Designing a minibinder for a DUF7124 domain-containing protein

Our target is a DUF7124 domain-containing protein from Natrialbaceae: MDGEGGRGEMTLVITVAALERVSDPETVVDDARQWSTRVGVVGDAAPDEITTALERAGIDPDFVSGKKGVTGSLAAVRQRFPTDRYVVVGTDDAVRTTAQALGWEYLSLEEAAAKAEWELETSSE

We start from this minibinder: MSRLVIQILEYLEKRDYKRAQETADKMTAAEWHEIVMVLRRRGKSHLVPYLVNIDNPDGGLNN

Here is the predicted structure of the unmutated complex.
């Protein structure tokens, strides 16, 4: 999946909540880079808290949400990264509704994990 | 409805996009969610890009 023609380029965003539910979030982000032009992580927590947590986990996304949280970041991404597709992986209906409002495709974590063969964290935790 | 959301809607009605964007720079994450849902409900999601300040780092994303 390369840049010939520039068609099919995708910006993928994974919510912090979704990453907390996979067993190996570093591997998930690394895998996502193999089929996405850009991979971001967004959440409603303060940006420096998110950045610190990602650094401790060894996760280096292309971008992280700003002070405007999930919704404002999804709006900003569409202005900053012009790609053919915008996909967000989330875990709740608020994100699904936000994605619909902003023209993003929404995948639940379960759907994304099934497609990408990501291992989900054991639910008893 | 948040006061900032109301102000933004008024500025958008007047096509004052500069003030709409400046006001949106003050919004919290919850207010961003509120304005986007209001605009969607009114069939005006195409106005959301006017609220994004790509020149201000705290207006969108960190790298």
């Amino acid at each position: 999946m390369d840049g010939e023609g520039g068609r099919g380029e995708m910006t993928l965003v994974i919510t912090v909540a979704a990453l907390e539910r996979v067993s190996d979030p570093e591997t998930v982000v690394d895998d996502a880079r193999q089929w996405s032009t850009r991979v971001g992580v967004v959440g409603d927590a303060a940006p420096d808290e998110i950045t610190t947590a990602l650094e401790r986990a060894g996760i280096d996304p292309d971008f992280v949400s700003g002070k405007k949280g999930v919704t404002g970041s999804l709006a900003a991404v569409r202005q900053r990264f012009p790609t053919d597709r915008y996909v967000v992986v989330g875990t709740d209906d608020a994100v699904r509704t936000t994605a619909q409002a902003l023209g993003w495709e929404y995948l639940s974590l379960e759907e994304a994990a099934a497609k990408a063969e990501w291992e989900l964290e054991t639910s008893s935790e | 409805m948040s006061r900032l959301v109301i102000q933004i809607l008024e500025y958008l009605e007047k096509r004052d996009y500069k003030r709409a964007q400046e006001t949106a720079d003050k919004m919290t994450a919850a207010e961003w969610h509120e304005i986007v849902m209001v605009l969607r409900r009114r069939g005006k999601s195409h106005l959301v890009p006017y609220l994004v300040n790509i020149d201000n780092p705290d207006g969108g994303l960190n790298n």

Every structure you will meet here is computed, and the effect of each change is inferred from those models rather than measured.

1. We begin with A29S in the binder's third helix, where the alanine rests against target K68. Versus the starting design, this variant is probably the weaker binder. The serine still meets K68, but a backbone hydrogen bond between binder G60 and target G66 disappears. Perhaps the hydroxyl gains too little here to pay for shedding its water. The starting sequence remains our working design.

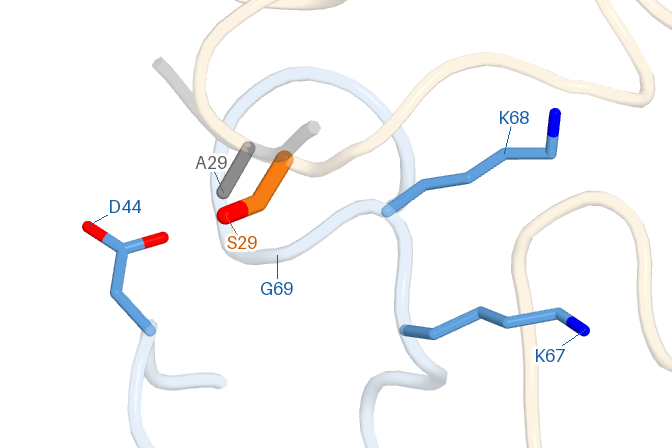
A29S near target K67, K68 and G69, with the old side chain in gray, the new one in orange and target residues in blue. Throughout, dashed lines are the polar contacts of just the one model drawn; the text counts only contacts that most of the models share.

2. Now take A29I with L61M. A29 lies against target K68, while L61, in the binder's tail, nestles among target F63, S73, A76, V77, R80 and F81. Introducing the pair sharply decreases predicted affinity. The binder shifts, I29 only grazes K67, and M61 keeps just F63, R80 and F81. Some new contacts form, but binder H33 loses its hydrogen bond to target T71. Either extra bulk at 29 or a poorer fit at 61 could be responsible.

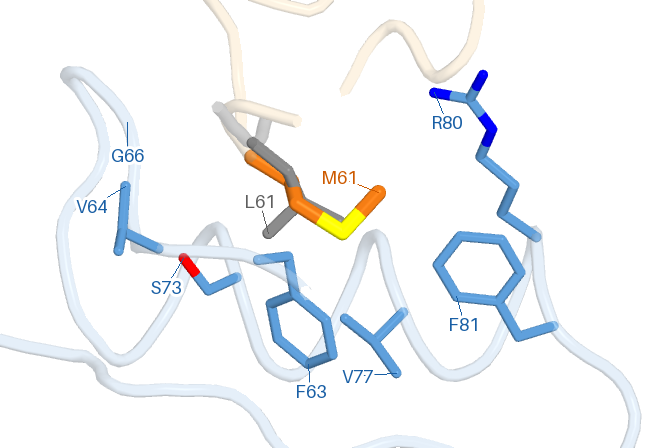
L61M among target F63, S73, V77, R80 and F81.

3. This design combines A29W and W32D in the third helix. Both original residues touch target K68, and W32 also covers G72. Together, the changes greatly weaken predicted binding. No reliable bound arrangement emerges, so we have no new contacts to read. A bulky ring at 29 might crowd the interface, and aspartate at 32 replaces a broad aromatic surface with a charge, but we cannot separate the effects.

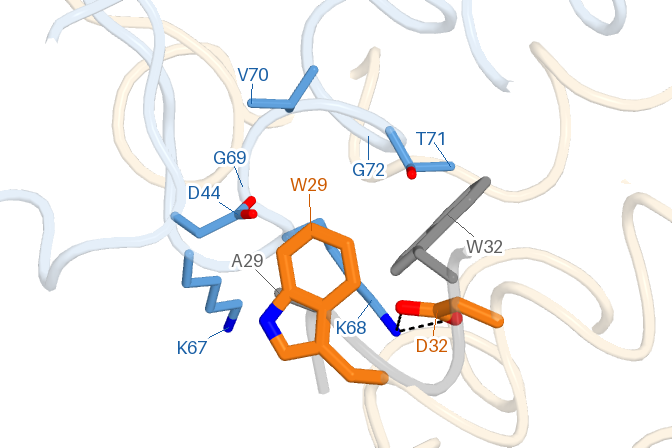
A29W and W32D near target K67, K68, T71 and G72.

4. We move to the fourth helix for P49T, where the proline lies against target Q79. It seems from the prediction that this variant binds less strongly than the working design. Threonine hardly reaches Q79. The proline ring may offer a better packing surface, or its rigidity may help shape this stretch of the binder.

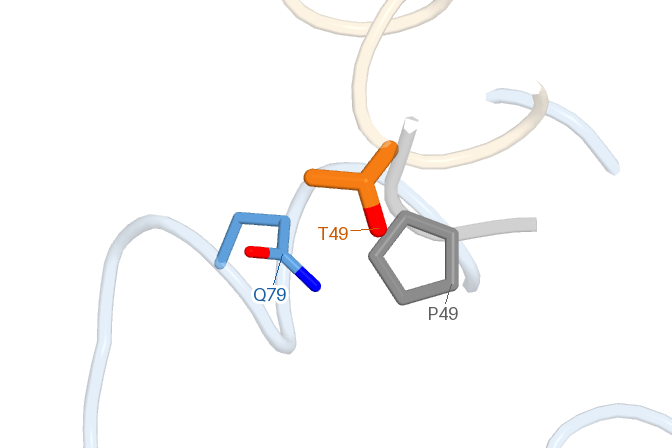
P49T beside target Q79.

5. N63Q lengthens the binder's C-terminal residue, which only brushes target D62, F63 and R80. When introduced, it has essentially no effect on predicted binding. Glutamine makes the same glancing contacts, although binder D58 stops packing against target K67. A loosely engaged chain end probably has room for either amide. We keep the asparagine.

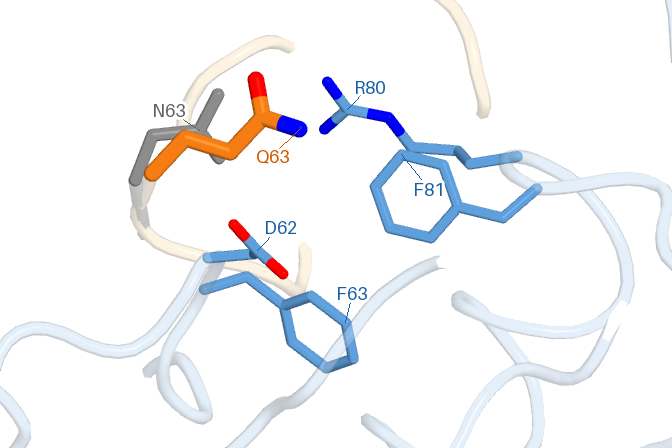
N63Q near target D62, F63, R80 and F81.

6. Next come A29G and M37F, at third-helix positions that touch target K68 and T97, respectively. Versus the working design, this variant is probably a far weaker binder. The model cannot place it on the target with confidence. Glycine can loosen a helix, and a rigid phenyl ring may not fit where flexible methionine does, but this pair alone cannot tell us which matters.

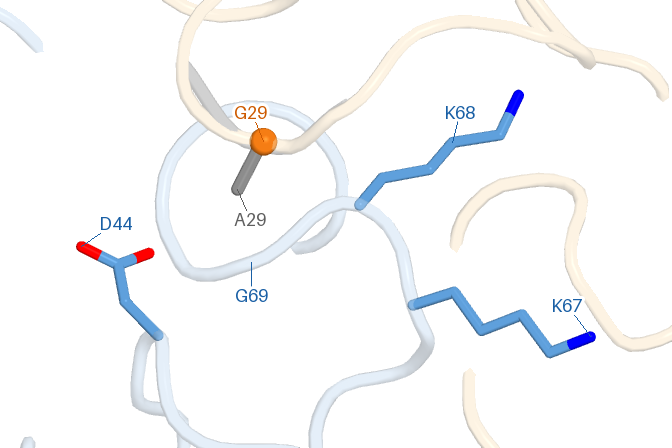
A29G near target K67, K68 and G69, with the variant laid onto the earlier design's pose.

7. Consider V36L, in the third helix, where valine sits against target T71 and L102. Introducing it greatly decreases predicted affinity. Again there is no trustworthy bound structure, and this time a single change is responsible. Leucine is also hydrophobic, but it reaches farther and branches at a different carbon, so I infer a snug site where shape matters.

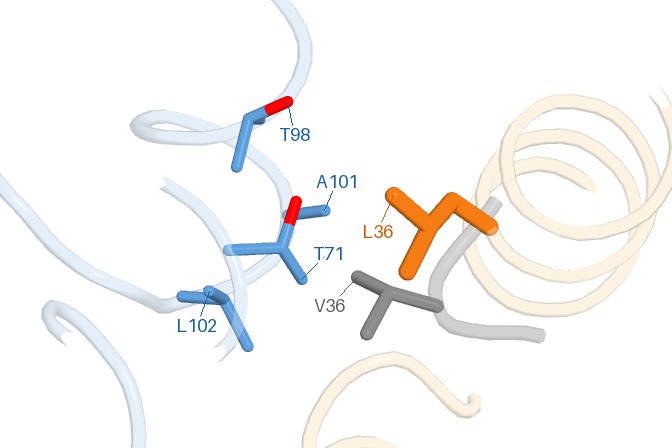
V36L near target T71, T98, A101 and L102.

8. Farther along that helix, we try R40Y. The arginine makes a hydrogen bond to target Q100 and leans on A101. This change strengthens predicted binding. Tyrosine gives up the hydrogen bond and packs against both Q100 and A101. A flat, fairly rigid ring may cover this part of the target helix better than a flexible, charged chain. We carry R40Y forward in the working design.

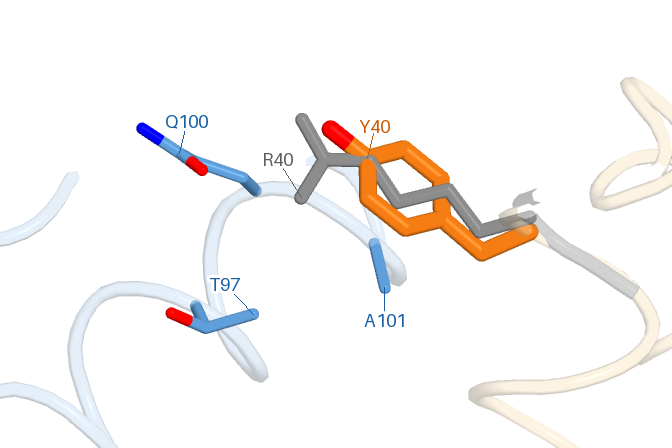
R40Y near target T97, Q100 and A101.

9. P57K changes a binder loop residue that has no persistent contact with the target. The variant seems, in the model, to bind about as strongly as the working design. Lysine finds no steady partner either, which suggests that this position is mostly exposed to solvent. We leave the proline in place.

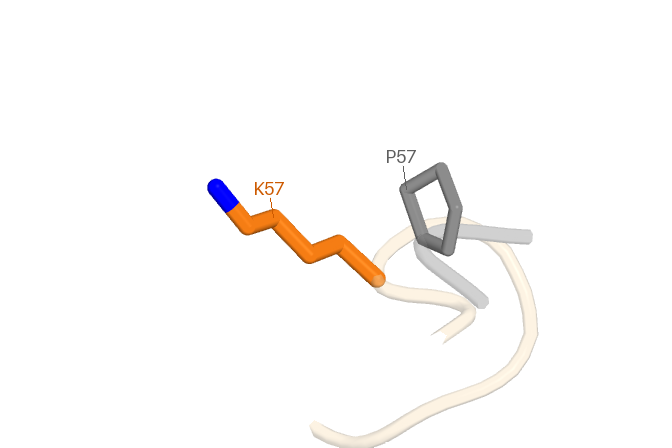
P57K, with no target residue close enough to be drawn.

10. Here we pair W32F with I54T. W32, in the third helix, contacts target K68 and G72, while loop residue I54 now only skims Q79 and R80. When introduced together, they improve predicted binding. F32 lies against K68, T71, G72 and A75, and T54 settles against Q79. Binder A29 and H33 also gain packing on target K68 and T71, respectively. The smaller ring may let the helix seat more closely, although we cannot credit either change alone. Both join the working design.

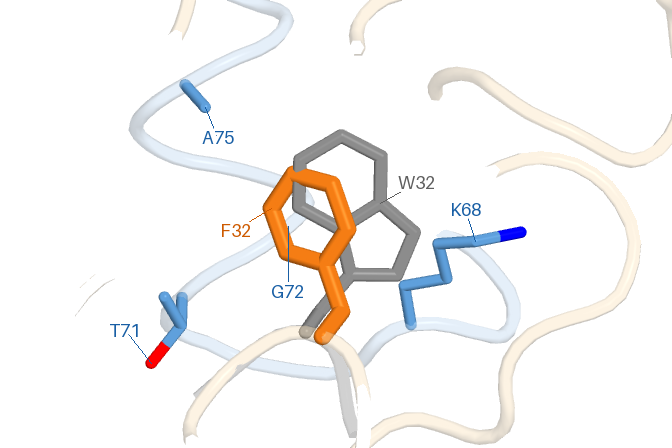
W32F beside target K68, T71, G72 and A75.

11. D58K reverses a charge in the binder's tail. The aspartate forms a salt bridge with target K67 in the starting design, but only grazes it in the working design. This variant is probably an equally good binder. The lysine makes just a faint contact with target R80, so the original salt bridge appears dispensable by now. D58 stays.

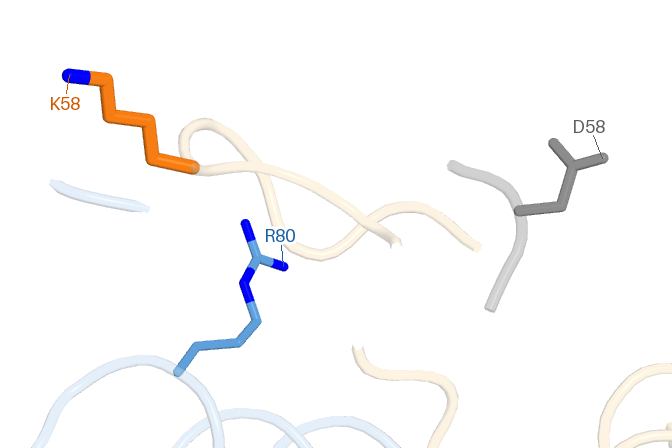
D58K near target R80, with the old binder laid onto the new pose.

12. We return to the loop for T54K, where threonine rests on target Q79. Introducing it leaves predicted affinity about unchanged. Lysine scarcely touches Q79, so close packing here seems to contribute little. That hints, without proving it, that W32F supplies most of the gain in design 10. We retain T54.

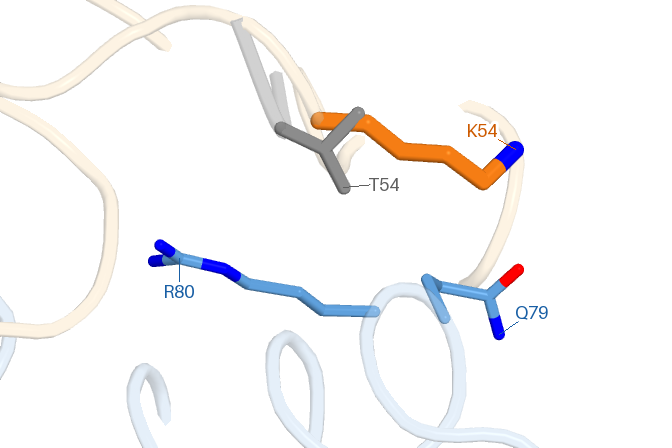
T54K near target Q79 and R80.

13. Now we combine D25E with M37R. D25, in the second helix, hydrogen-bonds through its backbone to target K68, and M37 packs against T97. The pair weakens predicted binding. E25 preserves the backbone bond, but R37 largely lets go of T97. Binder H33 also loses packing on target T71, as does binder L61 on target S73. Replacing a nonpolar contact with a charge at 37 is a plausible cause, though neither change is tested alone.

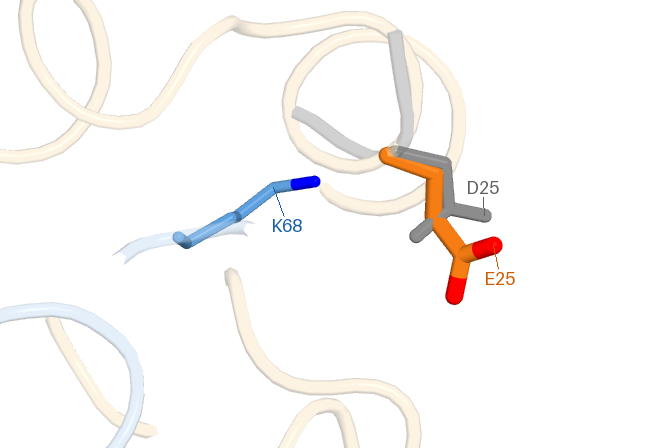
D25E beside target K68.

14. This design joins A29G to G60D. A29 touches target K68, and G60, in the tail, lies loosely by G66 and A76. The variant is predicted to bind about as strongly as the working design. G29 barely reaches K67 and K68, while D60 makes a salt bridge to K68, a backbone hydrogen bond to G66 and contact with A76. Binder D25 trades its backbone bond to K68 for a salt bridge, and binder N62 bonds to the backbone of target S65. These gains may offset the lost alanine contact. Glycine at 29 is tolerable in this setting, which casts some suspicion on M37F in design 6. We adopt neither change.

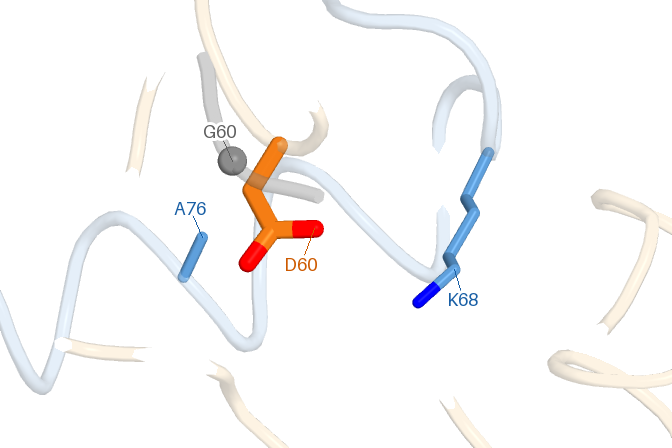
G60D beside target K68 and A76.

15. Take M27F with H33N. M27, in the loop before the third helix, brushes target K68, while H33 both hydrogen-bonds to T71 and packs against it. When introduced together, they severely impair predicted binding. Yet F27 still brushes K68, and N33 keeps both interactions with T71. Binder A24 does lose a backbone hydrogen bond to K68, but the contacts do not explain so large a drop, or tell us which change causes it.

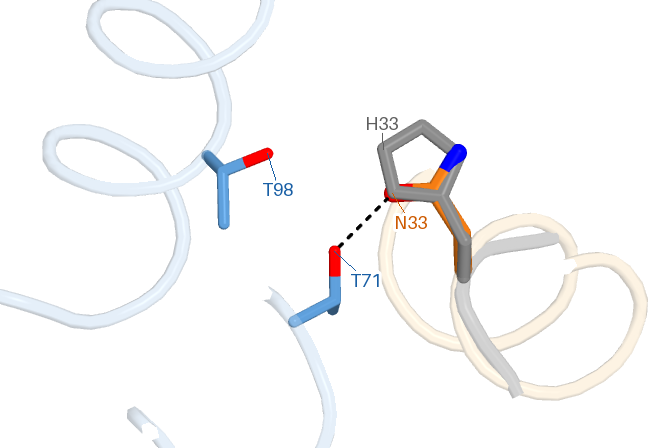
H33N near target T71 and T98.

16. V48I enlarges a fourth-helix residue that sits against target L102. Versus the working design, the variant is probably an equally good binder. Isoleucine keeps the L102 contact, while binder S45 loses its hydrogen bond to the backbone of target A101, and binder P49 slips off Q79. The extra carbon seems to be accommodated by a small adjustment with no net benefit. We keep valine.

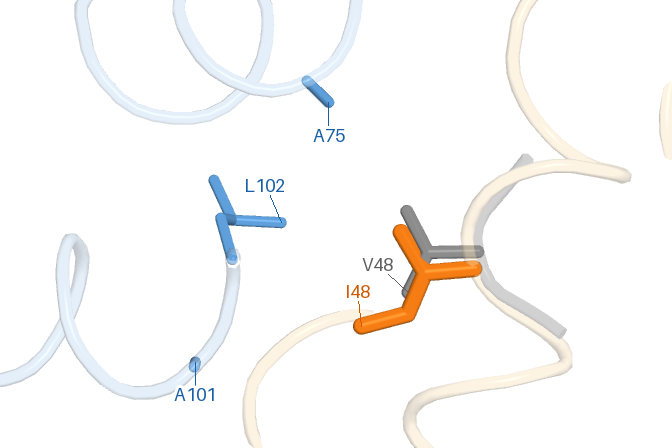
V48I near target A75, A101 and L102.

17. We revisit N63Q in the current working design, where the terminal asparagine only grazes target F63. Introducing it leaves predicted affinity much the same. Glutamine has no lasting target contact, and although binder M37 picks up target T98, the chain end again appears to matter little. The working design stands.

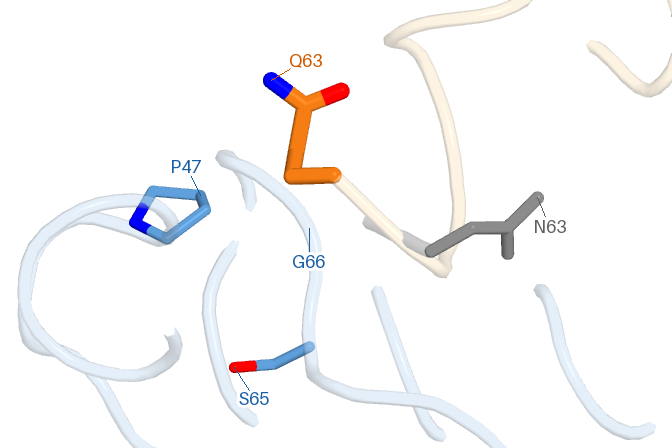
N63Q near target P47, S65 and G66, with the old binder laid onto the new pose.

Our best design, then, is design 10, carrying W32F, R40Y and I54T. It has a confidently modelled interface and is predicted to bind far more strongly than the starting design: MSRLVIQILEYLEKRDYKRAQETADKMTAAEFHEIVMVLYRRGKSHLVPYLVNTDNPDGGLNN

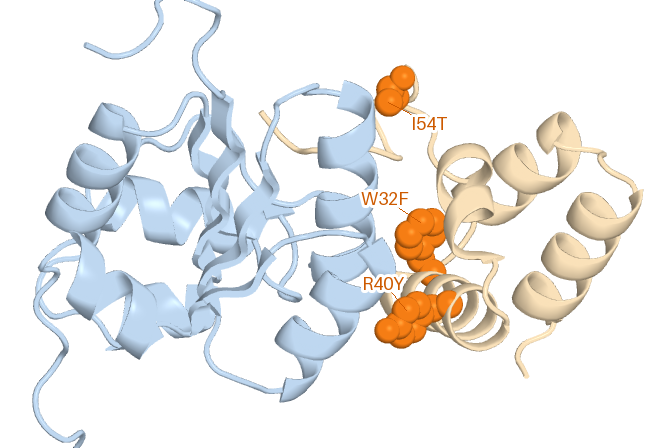
The final complex, with the target in pale blue, the binder in pale orange and side chains that differ from the start as orange spheres.

So what does this target want? The predictions favor close, well-shaped packing along the binder's third helix. That means phenylalanine at 32 against target K68, T71, G72 and A75, valine at 36 against T71 and L102, and tyrosine at 40 over Q100 and A101. They also favor keeping small alanine at 29, histidine at 33 for target T71 and methionine at 37 for target T97.

Beyond that helix, the modelled interface uses valine or isoleucine at 48 against target L102, proline at 49 against Q79, and V52 against A75, A76 and Q79. Binder L61 fills the largely hydrophobic patch around target F63, V77 and F81. Hydrogen bonds tie binder A24 and D25 to target K68, S45 to A101 and N62 to V64. Binder positions 54, 57, 58 and 63 tolerate the substitutions tried, with no predicted gain from lysine or a longer amide.

The predictions argue most directly against leucine at 36, and also against serine at 29 and threonine at 49. Bulk at 29, a charge at 32, and replacements at 27, 33, 37 or 61 deserve caution, though that evidence comes only from paired changes. Above all, the models favor getting the shape right at the packed positions, where even one extra carbon can be costly.